Q: The target is the tRNA-specific adenosine deaminase of Parcubacteria group bacterium ADurb.Bin216.

Target sequence: MSKDLWFYSIALAVSKQSKCLSRQIGAILVRDDSVIAQGYNGPARGIPHCDTRHIIDPHLYNTNMVFSGVRCPRHDLGFNSGEGLHLCIAAHAERNCIANAARNGVCTLNTTMYLTCEVPCKDCLSEIINAGITELVVTSKDGYDSMGEFILSHSDLVVRVYGDKL

Starting binder, the first template: NEYDLDEDLLKLFRRGQREARASSVKSIKNQLINIENFARRYQRARRDPDYDPREVARLRKYLRQGIRILLARVEEARRQ

Modelled complex:
Amino acid sequence: MSKDLWFYSIALAVSKQSKCLSRQIGAILVRDDSVIAQGYNGPARGIPHCDTRHIIDPHLYNTNMVFSGVRCPRHDLGFNSGEGLHLCIAAHAERNCIANAARNGVCTLNTTMYLTCEVPCKDCLSEIINAGITELVVTSKDGYDSMGEFILSHSDLVVRVYGDKL
Amino acid sequence: NEYDLDEDLLKLFRRGQREARASSVKSIKNQLINIENFARRYQRARRDPDYDPREVARLRKYLRQGIRILLARVEEARRQ
Repeated sequence: MSKDLWFYSIALAVSKQSKCLSRQIGAILVRDDSVIAQGYNGPARGIPHCDTRHIIDPHLYNTNMVFSGVRCPRHDLGFNSGEGLHLCIAAHAERNCIANAARNGVCTLNTTMYLTCEVPCKDCLSEIINAGITELVVTSKDGYDSMGEFILSHSDLVVRVYGDKL
Repeated sequence: NEYDLDEDLLKLFRRGQREARASSVKSIKNQLINIENFARRYQRARRDPDYDPREVARLRKYLRQGIRILLARVEEARRQ
């Protein structure tokens, strides 16, 4: 098994902890072939997940909708993928991975981040760069935005796609 | 008690059901449906031996809170 496939399988296992009803995304940090931090997308610790928050979050219960509890509230409200993100309460897997490293006292300098998704948004890219992560492995570079492209063109961060078919 | 709720929570839940069902306001009726679906989720979580007990306690807290929000909305609607 290649290193890329091996680390993807670990990041994928991490993603299965996500309770997001839209996408389950996992991230790991690796240094010297050891996993040193992990994160998956979801709301901050103690904050209700989307299968539960619709009965207590006024941003949802004031919409007067019946929520399925099994689909993302944005989808229940009729938003397409990537729309209605102002109603999303989840932090991204990339950012949660970095925050988990920080809370555990783990240095993030000169590491590789493995993701189970495509190129992150500009906000996540900026945090990855500021954390001193030097390599980012993603499932695809397709469709990543022009602001992210600008940020990457001025950074030493290496962004690459997994070498094996997943 | 089709939701298998403990006695204290059941009393509050039944009050929420009675008052919301008596309301003519569609959004209040929809909120009751959401709460009833959540009560089934709480029941399933209690019956799953692998479910984290801290998460079960959190679900009970949210169900109670949701019922209280529903009752507050019924009261607000009466005053309008």

A: All structures and changes in binding discussed here come from computation, not measurement.

Q: The first trial makes p.Glu7Pro and p.Ser27Asn in the binder. Glu7, in helix 1, has no lasting target contact, while Ser27, in helix 2, rests against target Asn64. Is the pair expected to increase affinity?

A: Yes, an increase is expected, and this becomes the template. Pro7 stays away from the target and Asn27 still lies against target Asn64, so the contacts explain neither the gain nor which substitution supplies it.

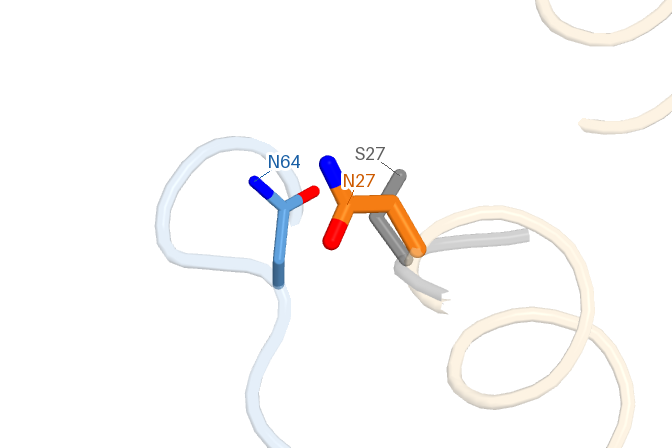
Binder p.Ser27Asn beside target Asn64, with the old side chain gray, the new one orange and target residues blue. These views use one predicted model apiece and draw its polar contacts as dashes; the text goes by what most predictions agree on, which may be fewer bonds.

Q: Binder Arg41, in helix 2, lies against target Asp51 and forms a salt bridge with it. Is the p.Arg41Tyr variant predicted to be the better binder?

A: No, it is predicted to be worse. The tyrosine hydrogen-bonds to target Asp51 and touches Thr52, but a neutral ring probably cannot make up for the charge pairing in this template.

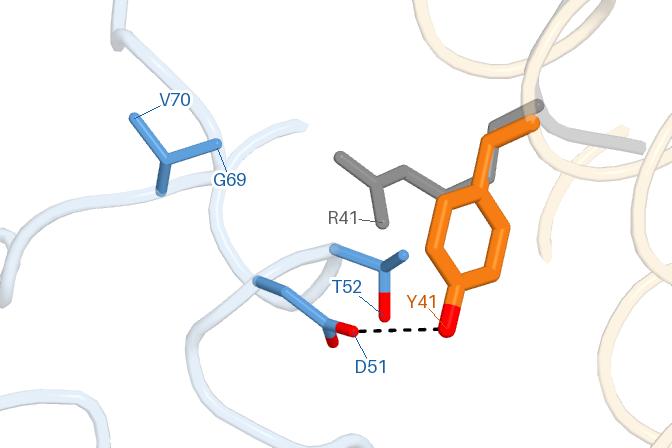
Binder p.Arg41Tyr with target Asp51, Thr52, Gly69 and Val70.

Q: Binder Asn34, in helix 2, contacts target His54 and hydrogen-bonds to the backbone of Met65 and Phe67. Binder Ile69, in helix 3, leans on target Ile56 and Tyr61. Is binding preserved with p.Asn34Trp and p.Ile69Val?

A: No, predicted binding is greatly reduced, and no reliable bound structure emerges. A bulky indole may not fit where a small amide meets the target backbone, though this trial cannot separate the substitutions.

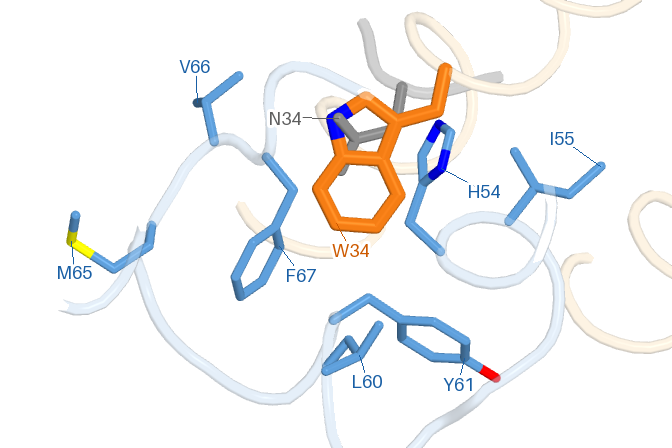
Binder p.Asn34Trp with target residues including His54, Met65 and Phe67.

Q: In helix 3, binder Gln65 touches target Ile56. Binder Arg73 lies against target Tyr61, hydrogen-bonding to its backbone and to Asn64. Should p.Gln65Val with p.Arg73Asn be avoided?

A: Yes, predicted binding drops. Val65 keeps the contact with target Ile56, but Asn73 only grazes target Tyr61. Binder Asn27 gains hydrogen bonds to target Tyr61 and Asn64, apparently without compensating. Losing arginine's reach is a plausible cause, although the valine may contribute.

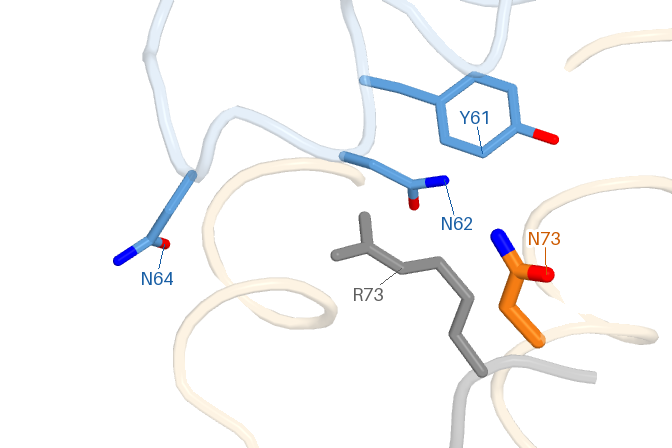
Binder p.Arg73Asn with target Tyr61, Asn62 and Asn64.

Q: Next is p.Asn34Thr alone, replacing the binder amide that touches target His54 and bonds to the Met65 and Phe67 backbone. Is my colleague right that it binds more poorly than the template?

A: Yes, the prediction agrees. Thr34 retains only the bond to target Phe67. Elsewhere, binder Ile35 loses target Ile55, and binder Arg58 comes near the like-charged target Lys19. A short hydroxyl side chain probably cannot span the loop backbone as the amide does.

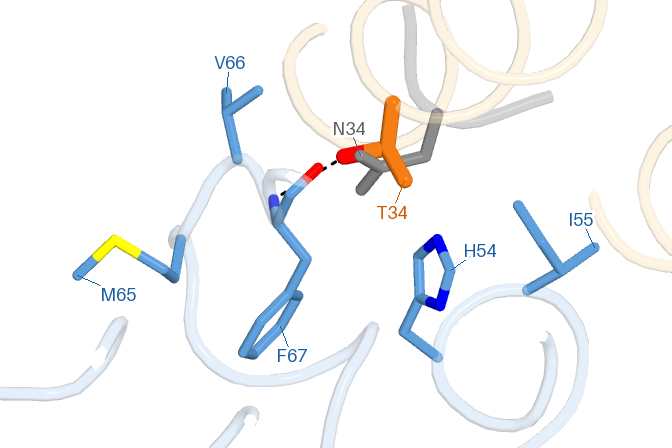
Binder p.Asn34Thr with target His54, Ile55, Met65, Val66 and Phe67.

Q: Now p.Asn34Gly removes that same side chain, together with p.Tyr62Met. Binder Tyr62, in helix 3, contacts target Pro48 and Ile56 and hydrogen-bonds to the Gly46 backbone. Compared with the template, does binding improve?

A: No, it is predicted to decline sharply. Gly34 merely brushes target His54 and Ile55. Met62 touches target Pro48, Thr52 and Ile56 but makes no hydrogen bond. Both positions lose polar anchors, and glycine can also destabilize a helix, so the cost may be shared.

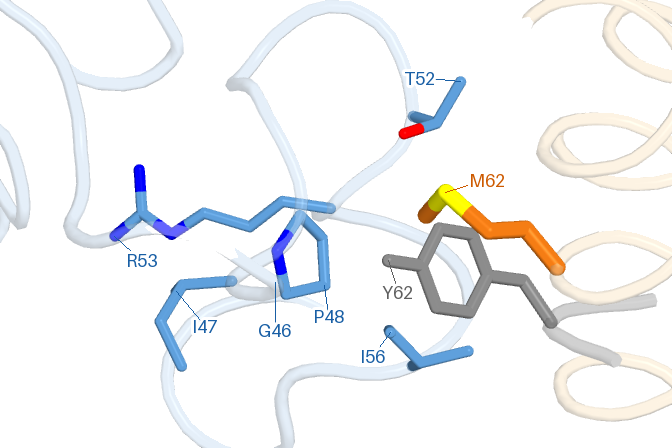
Binder p.Tyr62Met with target residues including Gly46, Pro48, Thr52 and Ile56.

Q: Binder Phe38, in helix 2, sits against target Thr52 and Ile55, while binder Tyr62 meets target Gly46, Pro48 and Ile56. Are p.Phe38Trp and p.Tyr62Gln expected to increase affinity?

A: No, a large decrease is expected. The complex is too uncertain for its contacts to be read. Tryptophan may crowd this patch, but the glutamine cannot be ruled out.

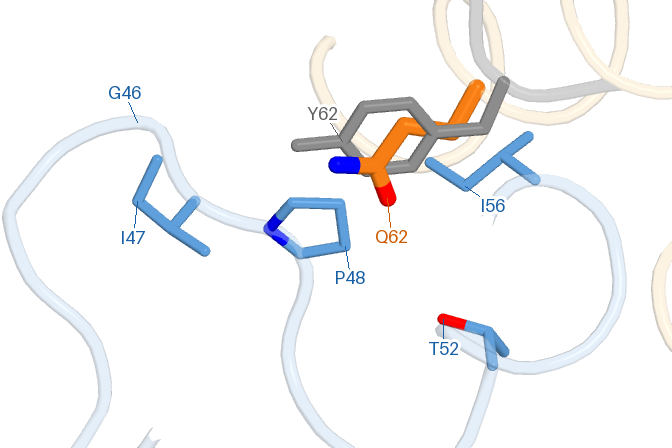
Binder p.Tyr62Gln with target Gly46, Ile47, Pro48, Thr52 and Ile56.

Q: Binder Gln31, in helix 2, only skims target Ile55 and Tyr61. Here p.Gln31His comes with p.Tyr62Asp, again replacing the ring beside target Pro48 and Ile56. Is this variant predicted to be the better binder?

A: Yes, it is predicted to be better, and both substitutions enter the template. His31 nestles against target Ile55 and Tyr61 and hydrogen-bonds to the Ile55 backbone. Asp62 hydrogen-bonds to target Thr52 and touches Ile56. These fits may outweigh the loss of binder Arg41's salt bridge and binder Arg73's bonds to target Tyr61 and Asn64. Neither substitution can take sole credit.

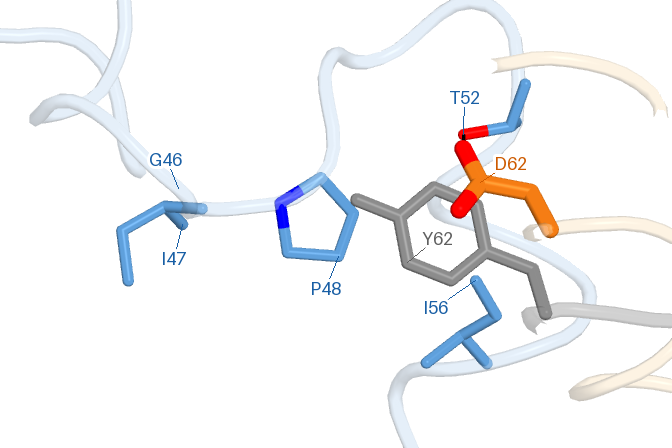
Binder p.Tyr62Asp with target Gly46, Ile47, Pro48, Thr52 and Ile56.

Q: In helix 3, binder Leu59 makes glancing contact with target Asp51 and Thr52, and binder Asp62 now bonds to that threonine. Is binding preserved with p.Leu59Asn and p.Asp62Leu?

A: No, it is predicted to be reduced. Asn59 has no persistent target contact, and Leu62 touches target Pro48 in place of Thr52 and Ile56. Leucine cannot accept the threonine's hydrogen bond, which may explain part of the loss.

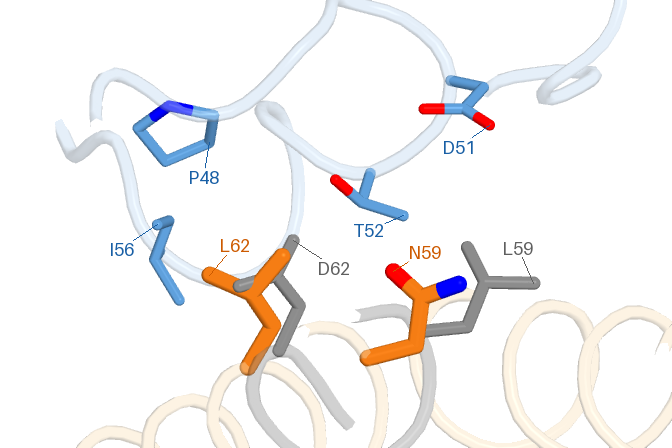
Binder p.Asp62Leu and p.Leu59Asn with target Pro48, Asp51, Thr52 and Ile56.

Q: Binder Asn27 now touches target Asn62 and Asn64, with hydrogen bonds to Asn64 and to the backbone of Tyr61 and Asn62. Should p.Asn27Leu be avoided?

A: No, it boosts predicted binding and joins the template. Leu27 lies against target Asn62 and Asn64 without those bonds, while binder Asn30 switches its backbone partner from target Asn64 to Met65. Exposed hydrogen bonds compete with water and may have been worth little, whereas leucine buries nonpolar surface and suits a helix.

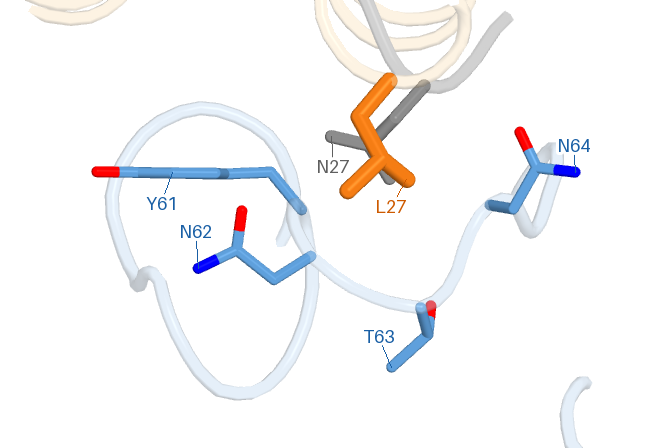
Binder p.Asn27Leu with target Tyr61, Asn62, Thr63 and Asn64.

Q: With p.Asp62Tyr, the original residue replaces the binder aspartate that bonds to target Thr52 and touches Ile56. Is my colleague right that this binds more poorly than the template?

A: Yes, and the predicted loss is large. Tyr62 contacts target Pro48, Thr52 and Ile56 but forms no hydrogen bond. Binder Arg41 regains its salt bridge to target Asp51, evidently to little benefit. This lone substitution shows that aspartate matters in this template, probably as a compact partner for the threonine's hydroxyl.

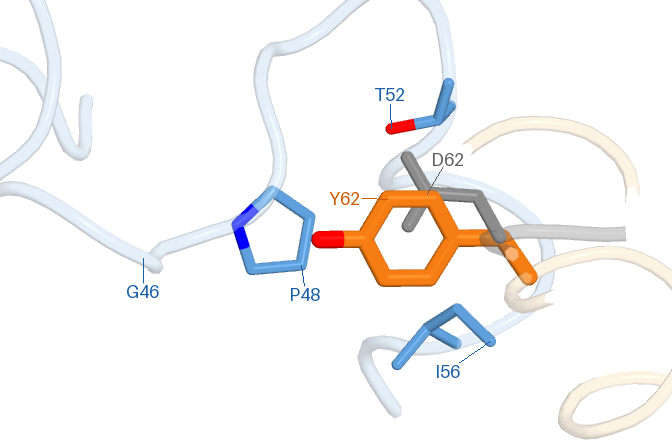
Binder p.Asp62Tyr with target Gly46, Pro48, Thr52 and Ile56.

Q: In the template, binder Arg41 bonds to the backbone of target Asp51 and touches Gly69. Binder Glu55, in helix 3, forms a salt bridge with target Lys19. Do p.Arg41Gln and p.Glu55Asp improve binding?

A: No, predicted binding is on a par, and the template stays. Gln41 only brushes target Asp51 and Ser68 through Val70, while Asp55 keeps the salt bridge. Arg41 may matter less now that it no longer pairs its charge with target Asp51.

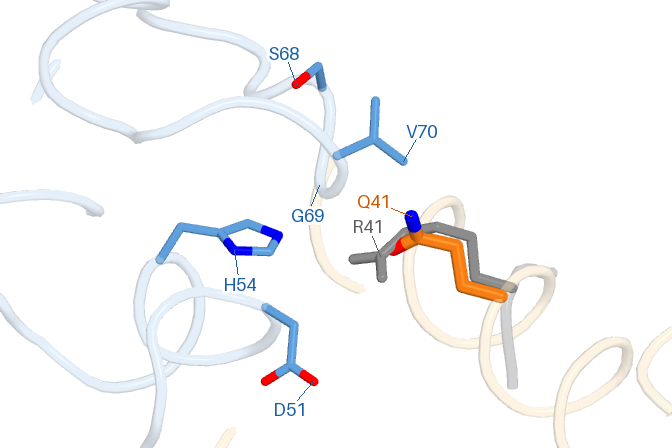
Binder p.Arg41Gln with target Asp51, His54, Ser68, Gly69 and Val70.

Q: Binder Leu27 rests against target Asn62 and Asn64, and binder Gly66, in helix 3, is just within reach of target Ile55 and Ile56. Are p.Leu27Tyr and p.Gly66Val expected to increase affinity?

A: No, a steep decrease is expected, with no trustworthy model of the complex. Both add bulk. Valine might clash where glycine allows a close approach, or tyrosine might overfill its site.

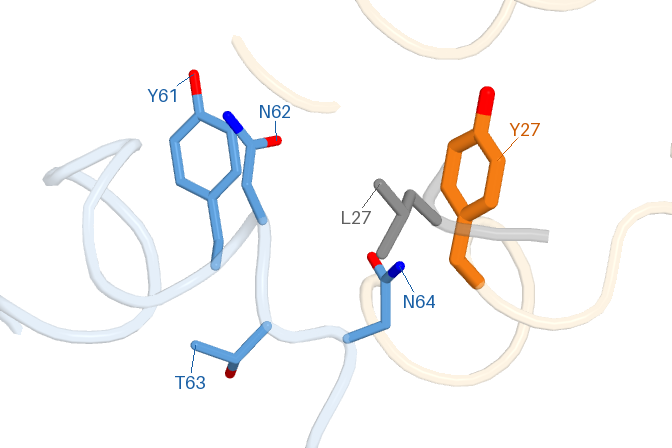
Binder p.Leu27Tyr with target Tyr61, Asn62, Thr63 and Asn64.

Q: Binder Lys26, in helix 2, grazes target Asn64. Binder Arg73 lies against target Tyr61 and now hydrogen-bonds to Asn62. Is the variant with p.Lys26Arg and p.Arg73Phe predicted to be the better binder?

A: No, it is predicted to be far worse. Arg26 remains peripheral. Phe73 keeps the contact with target Tyr61 but cannot bond to Asn62, and binder His31 loses its bond to the target Ile55 backbone. As with the earlier asparagine, this suggests that binder position 73 needs both length and a polar tip, though neither trial isolates it.

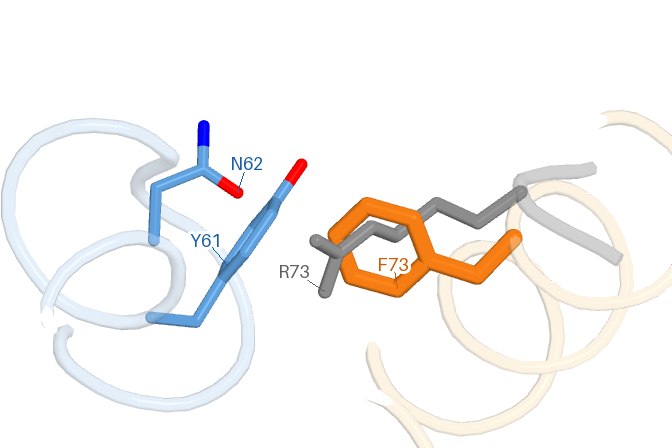
Binder p.Arg73Phe with target Tyr61 and Asn62.

Q: Binder Arg47, in helix 2, has no stable target contact, and binder Gln65 touches target Ile56. Is binding preserved with p.Arg47Asn and p.Gln65Glu?

A: Yes, it is predicted to be essentially preserved, and neither is carried forward. Asn47 remains out of contact. Glu65 still meets target Ile56, probably because its shape is so close to glutamine's.

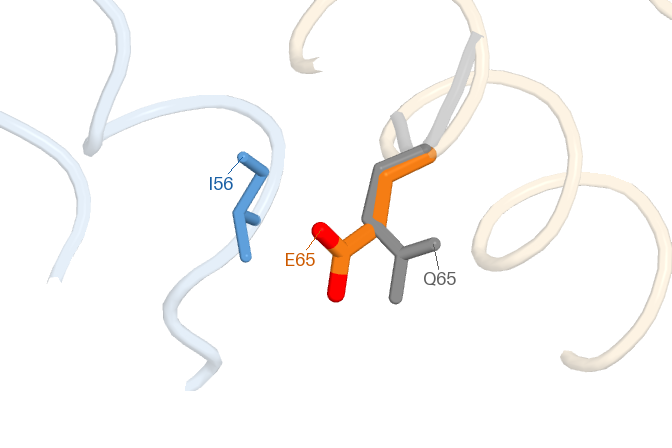
Binder p.Gln65Glu with target Ile56.

Q: Binder Asn34 still touches target His54 and bonds to the Met65 and Phe67 backbone. Should p.Asn34Ser be avoided?

A: Yes, predicted binding falls. Ser34 only skims target His54, Ile55, Val66 and Phe67, and binder Asn30 also loses its bond to target Met65. Like threonine, serine seems too short to stand in for the amide.

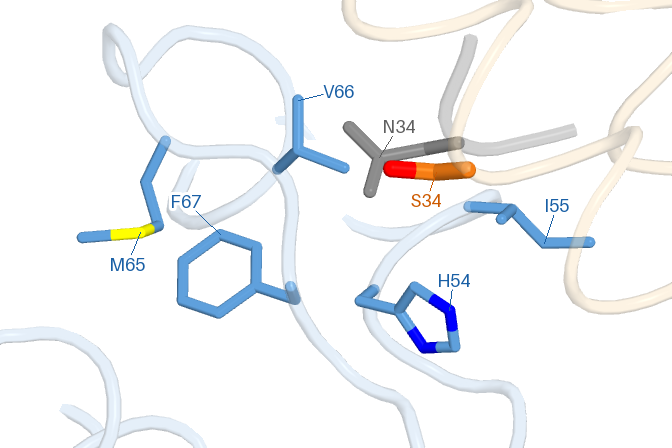
Binder p.Asn34Ser with target His54, Ile55, Met65, Val66 and Phe67.

Q: Binder Lys26 lightly contacts target Asn64, and binder Glu55 pairs with target Lys19. Is my colleague right that p.Lys26Gln with p.Glu55Asp weakens binding?

A: No, predicted binding is comparable, so the template is unchanged. Gln26 is just as marginal, and Asp55 again holds the salt bridge. The flexible target lysine can probably reach either acid.

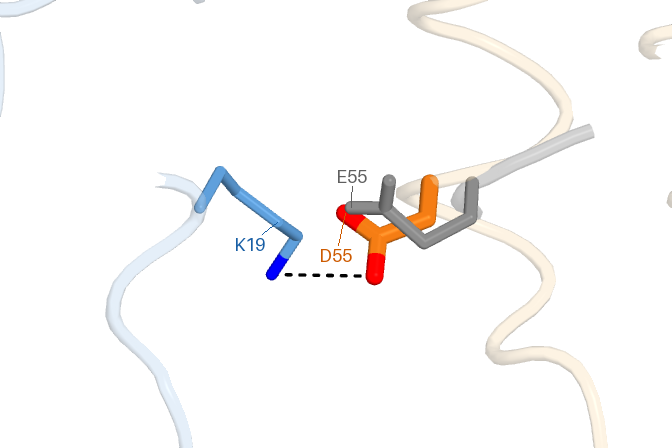
Binder p.Glu55Asp with target Lys19.

Q: Binder Phe38 contacts target Thr52 and Ile55, and binder Ile69 contacts target Ile56 and Tyr61. Compared with the template, do p.Phe38Val and p.Ile69Val improve binding?

A: No, the prediction is about level, and neither is kept. Val38 retains target Ile55 and Val69 retains target Tyr61, so smaller hydrophobic side chains seem sufficient. This also points to Trp34 as the likelier problem in its earlier pairing with Val69, although the template has since changed.

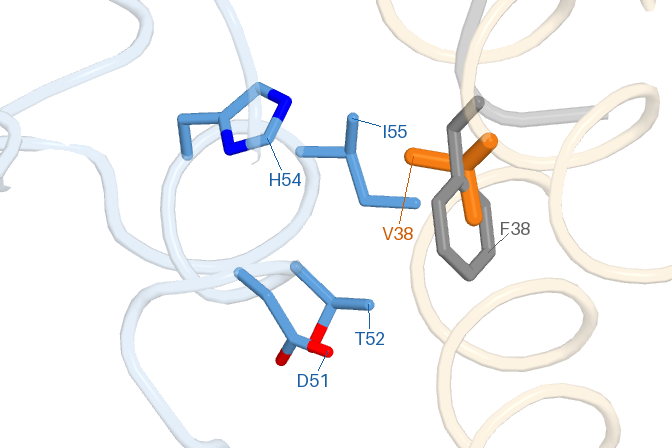
Binder p.Phe38Val with target Asp51, Thr52, His54 and Ile55.

Q: Which design is best overall?

A: The template carrying p.Glu7Pro, p.Ser27Leu, p.Gln31His and p.Tyr62Asp. It is predicted to bind far better than the starting design, with a confidently modelled interface.

Final sequence: NEYDLDPDLLKLFRRGQREARASSVKLIKNHLINIENFARRYQRARRDPDYDPREVARLRKDLRQGIRILLARVEEARRQ

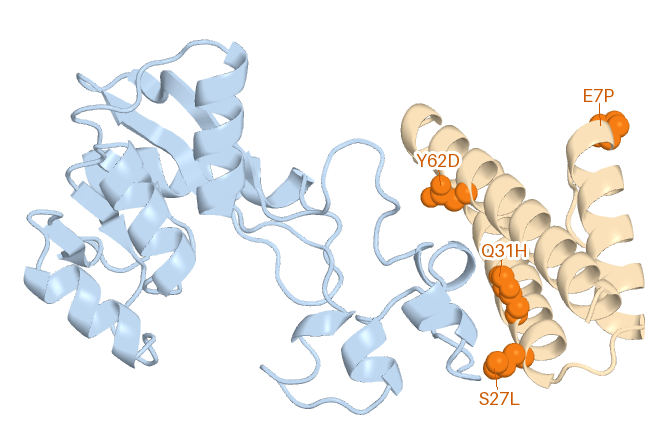
The final complex, with the target pale blue, the binder pale orange and the side chains that differ from the start as orange spheres.

Q: What does this target want from a binder?

A: The predictions favor well-placed polar anchors on helices 2 and 3, surrounded by moderate hydrophobic contact. The clearest are binder Asn34, whose amide meets the backbone of target Met65 and Phe67, and binder Asp62, which bonds to target Thr52. Leucine is preferred to asparagine at binder position 27, against target Asn62 and Asn64. Binder His31 and Arg73, flanking target Tyr61, also look worth keeping, though they change only in paired trials.

Binder positions 38 and 69 cover target Ile55, Ile56 and Tyr61 and tolerate valine, and either acid serves at binder position 55, opposite target Lys19. Binder positions 26, 47 and 65 accept the polar replacements tried, as does 41 in the later template.

The predictions disfavor shortening binder Asn34, returning to tyrosine at 62 and replacing Arg41 with tyrosine while it holds a salt bridge. On less direct evidence, they also argue against losing binder Arg73, placing larger aromatics at 27, 34 or 38, and adding bulk at Gly66.